# Nanobody design against the Ig-like domain of SPEG neighbor protein

The surface covered by this nanobody lies on the Ig-like domain of human SPEG neighbor protein. It is a run of β-strands and their adjoining loops, where small hydrophobic side chains sit among charged ones.

Target sequence: PRVLEPLKDVVLIEGSAAKLTCRISAFPDPFIRWSKDGKELRDGPKYRYVFEDPDVVALVVRDGELADLGQYSINVTNPFGQCSDSARIL

Starting nanobody (VHH, 120 residues): QVQLQESGGGSVQAGGSLRLSCVASGSVSSIDFYDWYRQAPGKQRELVAGILSSGRTSYGDFVKGRFTISRDNAKNTVYLQMDSLKPEDTAVYYCAAWIFRGPSVVDDYWGHGTQVTVSS

Backbone model:
């Protein structure tokens, strides 16, 4: 797999949400893992994994607070390898 | 603006079934996805199921095949079919809708909730 359009830094407005988006080439079906400062983020009410057609993957961080600032990473894995990218929420 | 109205809650015995409905009105064409959440007294809200505008679905681990989310685009309605209900499923169930307004802006809208009570 590889990143076609990388993640970009985004600004978080307190009380609002931030969306980190990238485009990937993931042949065959990839496994996606998002993390913040090395800790895996679970899909749920705070962190939402988003998959858009055709090859866009995003993470939504809702209800923003100062603790949400920092470095976020995506790791994409399939049987043939893995790739990763990072961006900051400021 | 989006308004969400849940219905279909109630009391059932363990092993029973309920079908929850969530009718969306207002700017419904803008909705990117719907979720069902639940919250029991003294617990944090947890994701039950979600459905994207593409039709792709997801479920919380505790569901274990017992619940099914679906939608009827003609009626702007999202359903949660709950089968094999257990007392631990007792909670207020909420419908939520999510709209992406821009690169870093996400709006969310919530219904008032519908009570589900499962007795042993």
């Amino acid at each position: 797999p590889r990143v076609l359009e990388p993640l970009k830094d985004v600004v978080l407005i307190e009380g609002s949400a931030a969306k980190l988006t990238c485009r990937i080439s993931a042949f065959p079906d990839p496994f996606i893992r998002w993390s913040k400062d090395g800790k895996e983020l679970r899909d749920g009410p705070k962190y939402r994994y988003v998959f858009e057609d055709p090859d866009v993957v995003a993470l939504v961080v809702r209800d923003g607070e100062l603790a949400d600032l920092g470095q976020y990473s995506i790791n994409v894995t399939n049987p043939f390898g893995q790739c990763s990218d990072s961006a900051r929420i400021l | 603006q989006v308004q969400l109205q849940e219905s279909g809650g109630g009391s059932v015995q363990a092993g029973g079934s309920l079908r929850l409905s969530c009718v969306a009105s207002g700017s419904v064409s803008s909705i990117d996805f719907y979720d069902w959440y639940r919250q029991a007294p003294g617990k944090q809200r947890e994701l039950v199921a979600g459905i994207l505008s593409s039709g792709r679905t997801s479920y919380g681990d505790f569901v274990k095949g017992r619940f099914t989310i679906s939608r009827d685009n003609a009626k702007n309605t999202v359903y949660l079919q709950m089968d094999s209900l257990k007392p631990e499923d007792t909670a207020v169930y909420y419908c939520a809708a999510w709209i992406f307004r821009g690169p870093s802006v996400v709006d969310d809208y919530w219904g008032h909730g519908t009570q589900v009570t499962v007795s042993s």

Residues are numbered sequentially along each chain, without an antibody numbering scheme. All structures and binding outcomes here are computational predictions, and none has been measured. Each candidate carries one substitution, chosen by a script, and is compared with the parent sequence, meaning the best design up to that point. The first parent is the starting nanobody, which cannot be placed on the target with confidence.

## 1. W98L

W98L replaces a tryptophan in the binder's CDR3 with leucine, and the modelled interface improves greatly. The nanobody now takes up a defined position, with Leu98 resting against target Val60 and Arg62.

Leucine is a natural partner for a valine and for the aliphatic stem of an arginine. The much larger indole ring may not have fitted there, although the starting model is too uncertain to show a clash. W98L is carried forward.

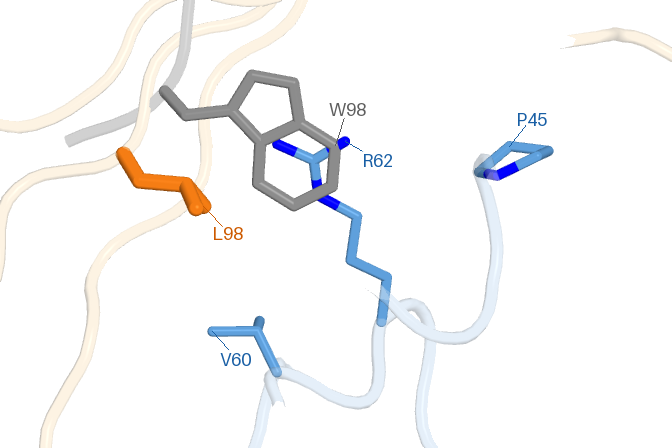
W98L near target Pro45, Val60 and Arg62, with the old side chain in gray, the new one in orange and target residues in blue. Each close-up shows one of several predicted models, with close polar atoms joined by dashes; the description keeps to bonds found in a majority of the models.

## 2. S58N

With S58N, in CDR2, the modelled interface improves. Binder Ser58 forms a hydrogen bond to target Arg48, and Asn58 does the same, so the contacts alone do not explain the gain. Asparagine reaches farther, and its amide oxygen may meet the guanidinium group at a better distance or angle. This candidate becomes the parent sequence.

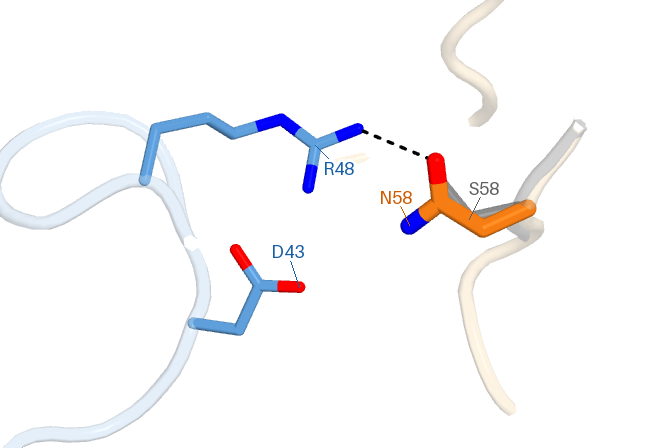
S58N with target Asp43 and Arg48.

## 3. F100L

The CDR3 substitution F100L makes the modelled interface deteriorate sharply. In the parent, binder Phe100 lies against target Lys19, Val50 and Glu52. With leucine in its place, the complex can no longer be predicted reliably.

A flat ring can cover both a valine and the hydrocarbon portions of long charged side chains. Leucine is also hydrophobic, but it is smaller and branched, and probably cannot span the same patch. Phe100 stays.

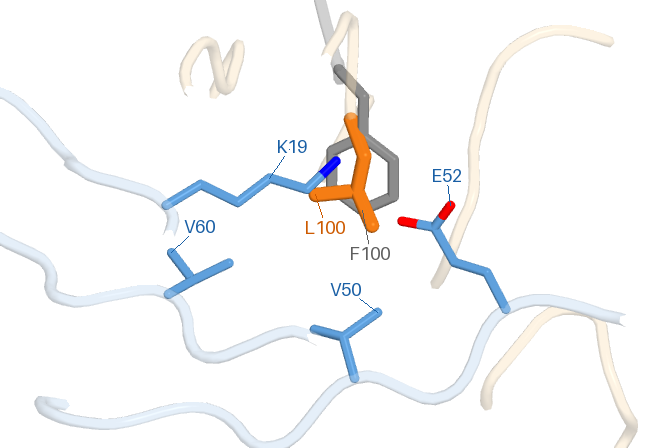
F100L among target Lys19, Val50, Glu52 and Val60.

## 4. L98P

When L98P puts proline into CDR3, the modelled interface deteriorates. Binder Leu98 touches target Val60 and Arg62, whereas Pro98 reaches only Arg62, and the whole nanobody shifts.

In the new position, binder Phe33 meets target Val60, binder Tyr37 moves from target Pro45 to Asp63, and binder Arg45 hydrogen bonds to the backbone of target Gly15. Binder Leu47 and Asn58 both lose target Arg48. Proline's short reach and constrained backbone probably make it a poor anchor here, and the new contacts do not appear to compensate. Leu98 is retained.

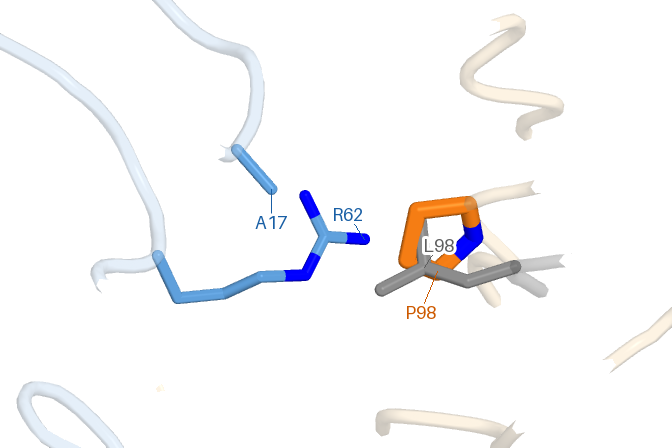
L98P with target Ala17 and Arg62, the old binder superimposed on the new pose.

## 5. D32N

D32N removes a negative charge from CDR1, and the modelled interface deteriorates. Neither Asp32 nor Asn32 of the binder keeps a stable contact with the target. Elsewhere, binder Tyr37 gains a hydrogen bond to the backbone of target Gly44, while binder Leu98 loses target Val60.

Any effect is therefore likely to be indirect, perhaps through loop shape or through attraction to the target's nearby basic residues. The parent sequence is unchanged.

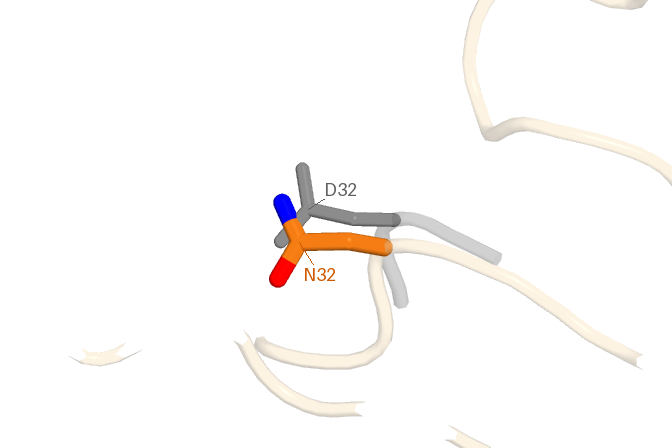
D32N, with no target residue near enough to be drawn.

## 6. F100Y

Adding a hydroxyl to the CDR3 ring through F100Y causes the modelled interface to deteriorate. Binder Tyr100 still lies against target Lys19 and now hydrogen bonds to Glu52, but it lacks the nonpolar contacts that Phe100 makes with Val50 and Glu52. The backbone of binder Pro103 also loses its hydrogen bond to target Thr21, while the bond from binder Tyr37 to target Gly44 appears again.

Accommodating the hydroxyl seems to move the ring and disturb the loop, at a cost that the new bonds do not repay. The substitution is dropped.

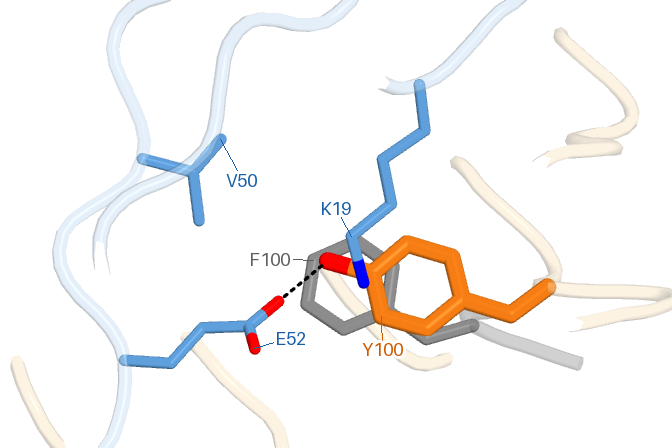
F100Y beside target Lys19, Val50 and Glu52.

## 7. G50R

After G50R, in CDR2, the modelled interface deteriorates severely. Binder Gly50 only grazes target Arg48, and with Arg50 the nanobody has no dependable placement.

Glycine probably leaves room for the target's side chain. Arginine would crowd that space and bring one positive charge up against another, though this candidate cannot separate the effect of size from that of charge. Gly50 is kept.

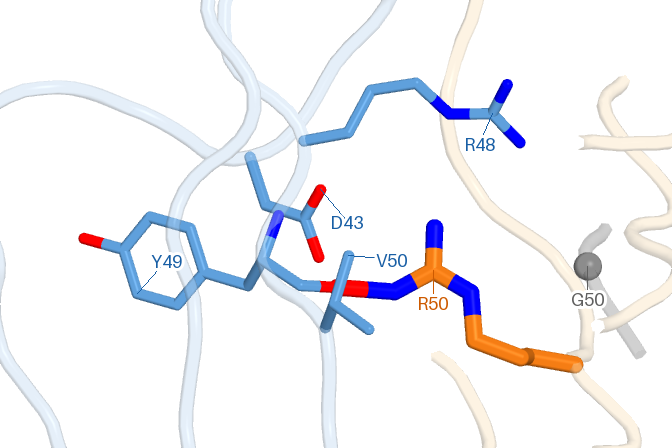
G50R facing target Asp43, Arg48, Tyr49 and Val50.

## 8. A96M

A96M lengthens a side chain at the base of CDR3, and the modelled interface deteriorates markedly. Binder Ala96 and Met96 each make only marginal contact with target Arg62, so the extra length adds no useful partner. Meanwhile, binder Leu98 comes away from target Val60.

One plausible reading is that methionine takes up space the loop needs in order to sit close to the target. The parent keeps Ala96.

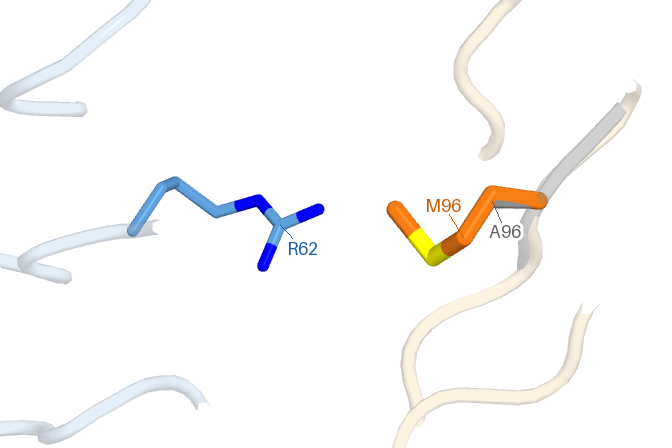
A96M near target Arg62, the old binder overlaid on the new pose.

## 9. V106L

The modelled interface deteriorates substantially with V106L, in CDR3. Binder Val106 fits against target Ala17, Ala18 and Lys19. Leu106 instead touches Lys19 and Val60 and forms a backbone-to-backbone hydrogen bond with Ala17, while neighbouring binder Val105 picks up target Ile13.

At the same time, binder Leu98 loses target Val60, and binder Phe100 loses target Val50 and Glu52. The longer side chain seems to intrude on the space around Val60 and unseat both residues. Val106 remains in the parent.

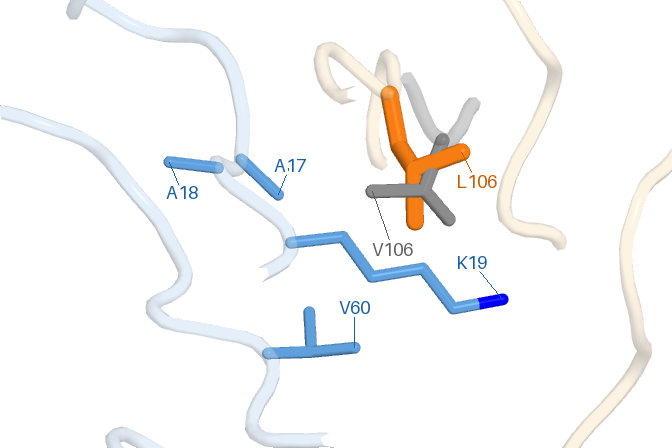
V106L with target Ala17, Ala18, Lys19 and Val60.

## 10. L98F

L98F places an aromatic ring at this CDR3 position, and the modelled interface deteriorates steeply. Where binder Leu98 sits against target Val60 and Arg62, the Phe98 version yields no trustworthy arrangement of the complex.

Together with tryptophan and proline, this suggests a narrow size preference. The aromatic rings appear too bulky and proline too short or rigid, while leucine reaches Val60 without crowding it. Leu98 is again retained.

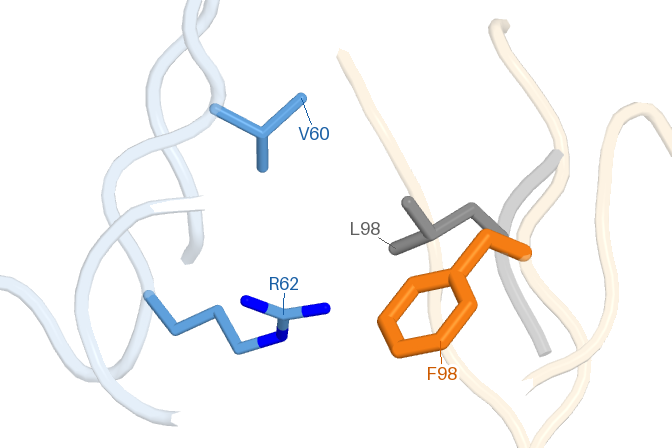
L98F next to target Val60 and Arg62.

## 11. P103R

With arginine introduced into CDR3 by P103R, the modelled interface improves. Binder Pro103 contributes only a backbone hydrogen bond to target Thr21. Arg103 preserves that bond, lies against Thr21, and uses its side chain to hydrogen bond to the backbones of target Pro6 and Thr21. Binder Tyr37 also bonds to the backbone of target Gly44.

Arginine's length and hydrogen-bond donors suit exposed backbone carbonyls. These gains apparently outweigh the repulsion expected from nearby target Lys8. P103R joins the parent sequence.

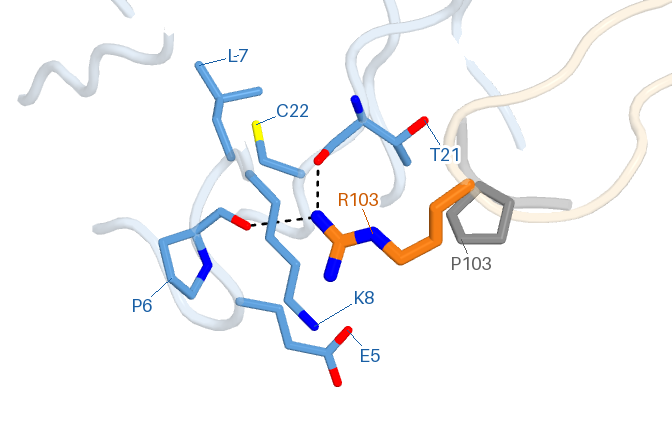
P103R with target Glu5, Pro6, Leu7, Lys8, Thr21 and Cys22.

## 12. F100Y

F100Y is now made in the parent that carries Arg103, and the modelled interface deteriorates heavily. Of the target residues under binder Phe100 (Lys19, Val50 and Glu52), Tyr100 keeps only Val50. Binder Tyr37 loses both its hydrogen bond and its close fit to target Gly44, and binder Leu98 loses target Val60.

The ring's contacts differ from those in candidate 6, but in both backgrounds tyrosine covers less of the patch than phenylalanine. This supports a preference for an unsubstituted ring, and Phe100 stays.

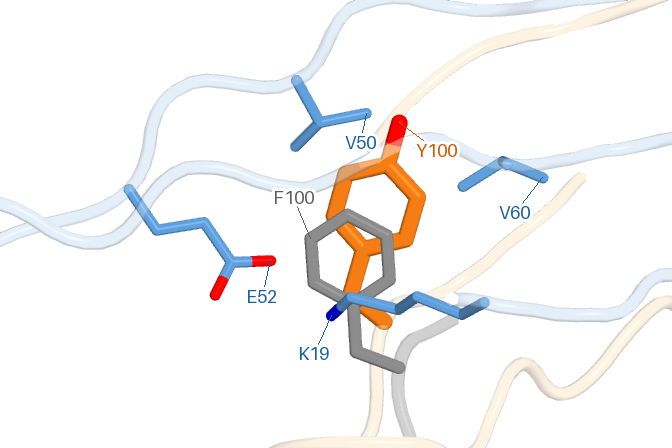
F100Y in the Arg103 background, with target Lys19, Val50, Glu52 and Val60.

## 13. R101L

R101L exchanges a charged CDR3 residue for a hydrophobic one and leaves the modelled interface essentially unchanged. Neither Arg101 nor Leu101 of the binder engages the target persistently, which may explain why such different side chains are tolerated. With no clear gain, the parent keeps Arg101.

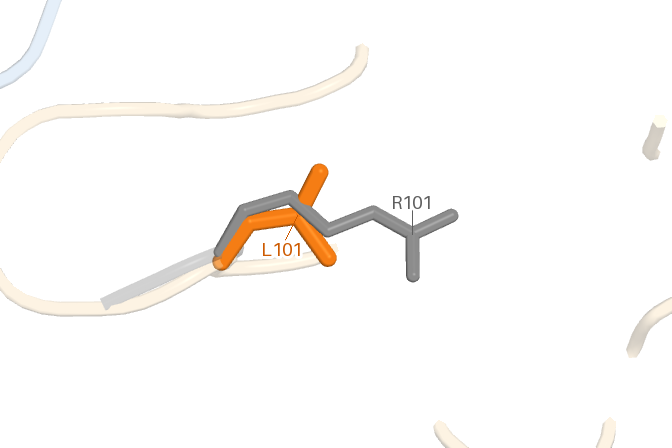
R101L, with no target residue within drawing distance.

## 14. G102S

G102S adds a small polar side chain to CDR3, and the modelled interface improves. The backbone of binder Gly102 hydrogen bonds to target Lys19, whereas Ser102 only brushes that residue. The hydrogen bond between binder Tyr37 and target Gly44 also disappears.

These contacts do not account for the improvement. Serine is less flexible than glycine and might steady the loop, but that is conjecture. G102S is carried forward.

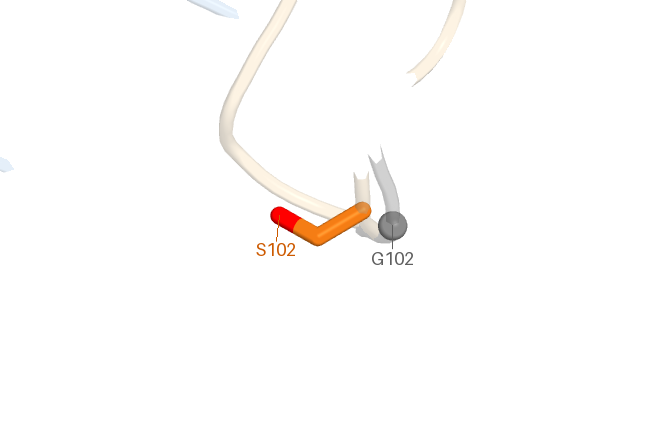
G102S, with no target residue close enough to appear.

## 15. S54G

Under S54G, in CDR2, the modelled interface holds about level. Binder Ser54 hydrogen bonds to target Asp53, while Gly54 has no lasting contact. Binder Tyr37 regains its bond to the backbone of target Gly44.

The serine's bond may be worth little because water competes for it, or its loss may be offset elsewhere. The parent sequence keeps Ser54.

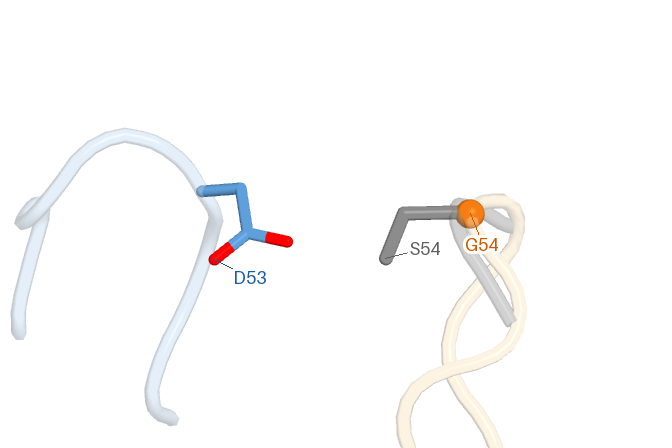
S54G beside target Asp53.

## 16. L52S

L52S shortens a CDR2 side chain, and the modelled interface deteriorates. Binder Leu52 lightly touches target Val50, Phe51 and Glu52, whereas Ser52 only skims Phe51. Binder Val106 also loses target Ala18. In exchange, binder Arg45 meets target Pro45, and binder Tyr37 and the Ser102 backbone hydrogen bond to target Gly44 and Lys19, respectively.

Despite its light contacts, leucine may help shelter the hydrophobic patch around Val50 or support the adjacent loops. Leu52 is kept.

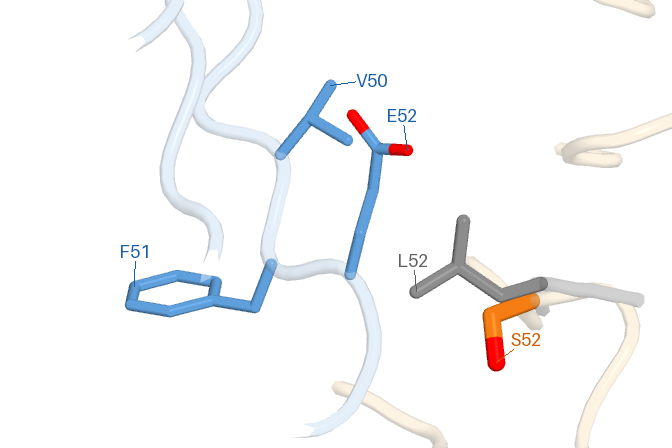
L52S with target Val50, Phe51 and Glu52.

## 17. S104F

When S104F adds a ring to CDR3, the modelled interface deteriorates. Binder Ser104 sits against target Val10 and makes a backbone-to-backbone hydrogen bond with Lys19. Phe104 touches Val10 and Lys8 but lacks that bond, and binder Arg56 loses its salt bridge to target Asp53.

The ring probably holds the loop too far from the target strand for the backbones to pair. The substitution is not adopted.

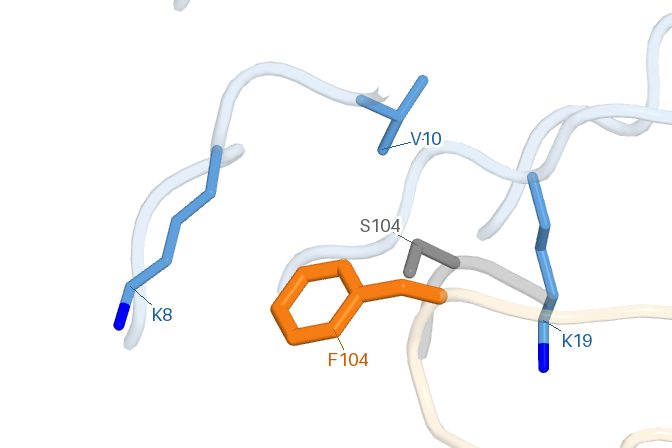
S104F near target Lys8, Val10 and Lys19.

## The resulting design

The best design overall is candidate 14, which combines W98L, S58N, P103R and G102S. Its modelled interface is far better than that of the starting nanobody and is predicted with confidence.

Final sequence: QVQLQESGGGSVQAGGSLRLSCVASGSVSSIDFYDWYRQAPGKQRELVAGILSSGRTNYGDFVKGRFTISRDNAKNTVYLQMDSLKPEDTAVYYCAALIFRSRSVVDDYWGHGTQVTVSS

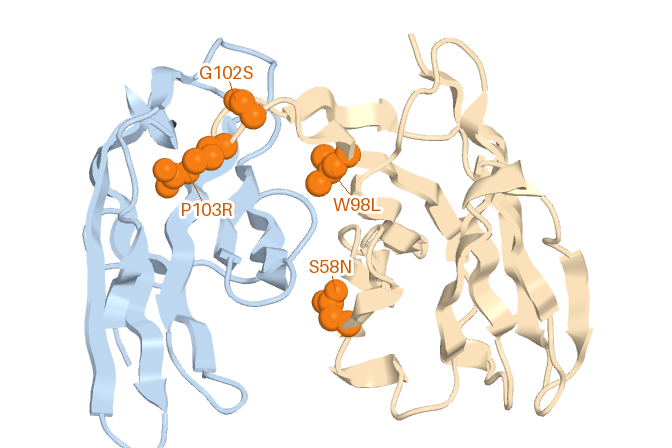
The whole final complex, with the target in pale blue, the binder in pale orange and side chains that differ from the start as orange spheres.

## What this target wants from a binder

The predictions favor a closely fitted hydrophobic core in CDR3: leucine at binder position 98 against target Val60, phenylalanine at 100 across target Lys19, Val50 and Glu52, and valine at 106 against target Ala17, Ala18 and Lys19. Every candidate that loses the contact between Leu98 and Val60 fares worse. Between positions 100 and 106, they favor serine at 102, an arginine at 103 that reaches the target backbone at Pro6 and Thr21, and a small residue at 104 that allows backbone pairing with target Lys19.

Around that core, the modelled target arginines meet acidic, polar and nonpolar partners. Arg48 hydrogen bonds with binder Asn58, forms a salt bridge with Asp35, and lies against Phe33 and Leu47. Arg62 forms salt bridges with binder Asp35 and Asp108, hydrogen bonds with Tyr37, and rests against Trp110. Target Asp53 pairs with binder Arg56. Of these binder residues, only position 58 is varied, so the importance of the others is inferred from the structure.

Binder positions 54 and 101 tolerate the substitutions tried. The predictions disfavor added bulk at 50, 96, 104 and 106, aromatic rings or proline at 98, leucine or tyrosine at 100, serine at 52, and asparagine in place of Asp32. Above all, they favor preserving the fit of the CDR3 core over adding contacts that disturb it.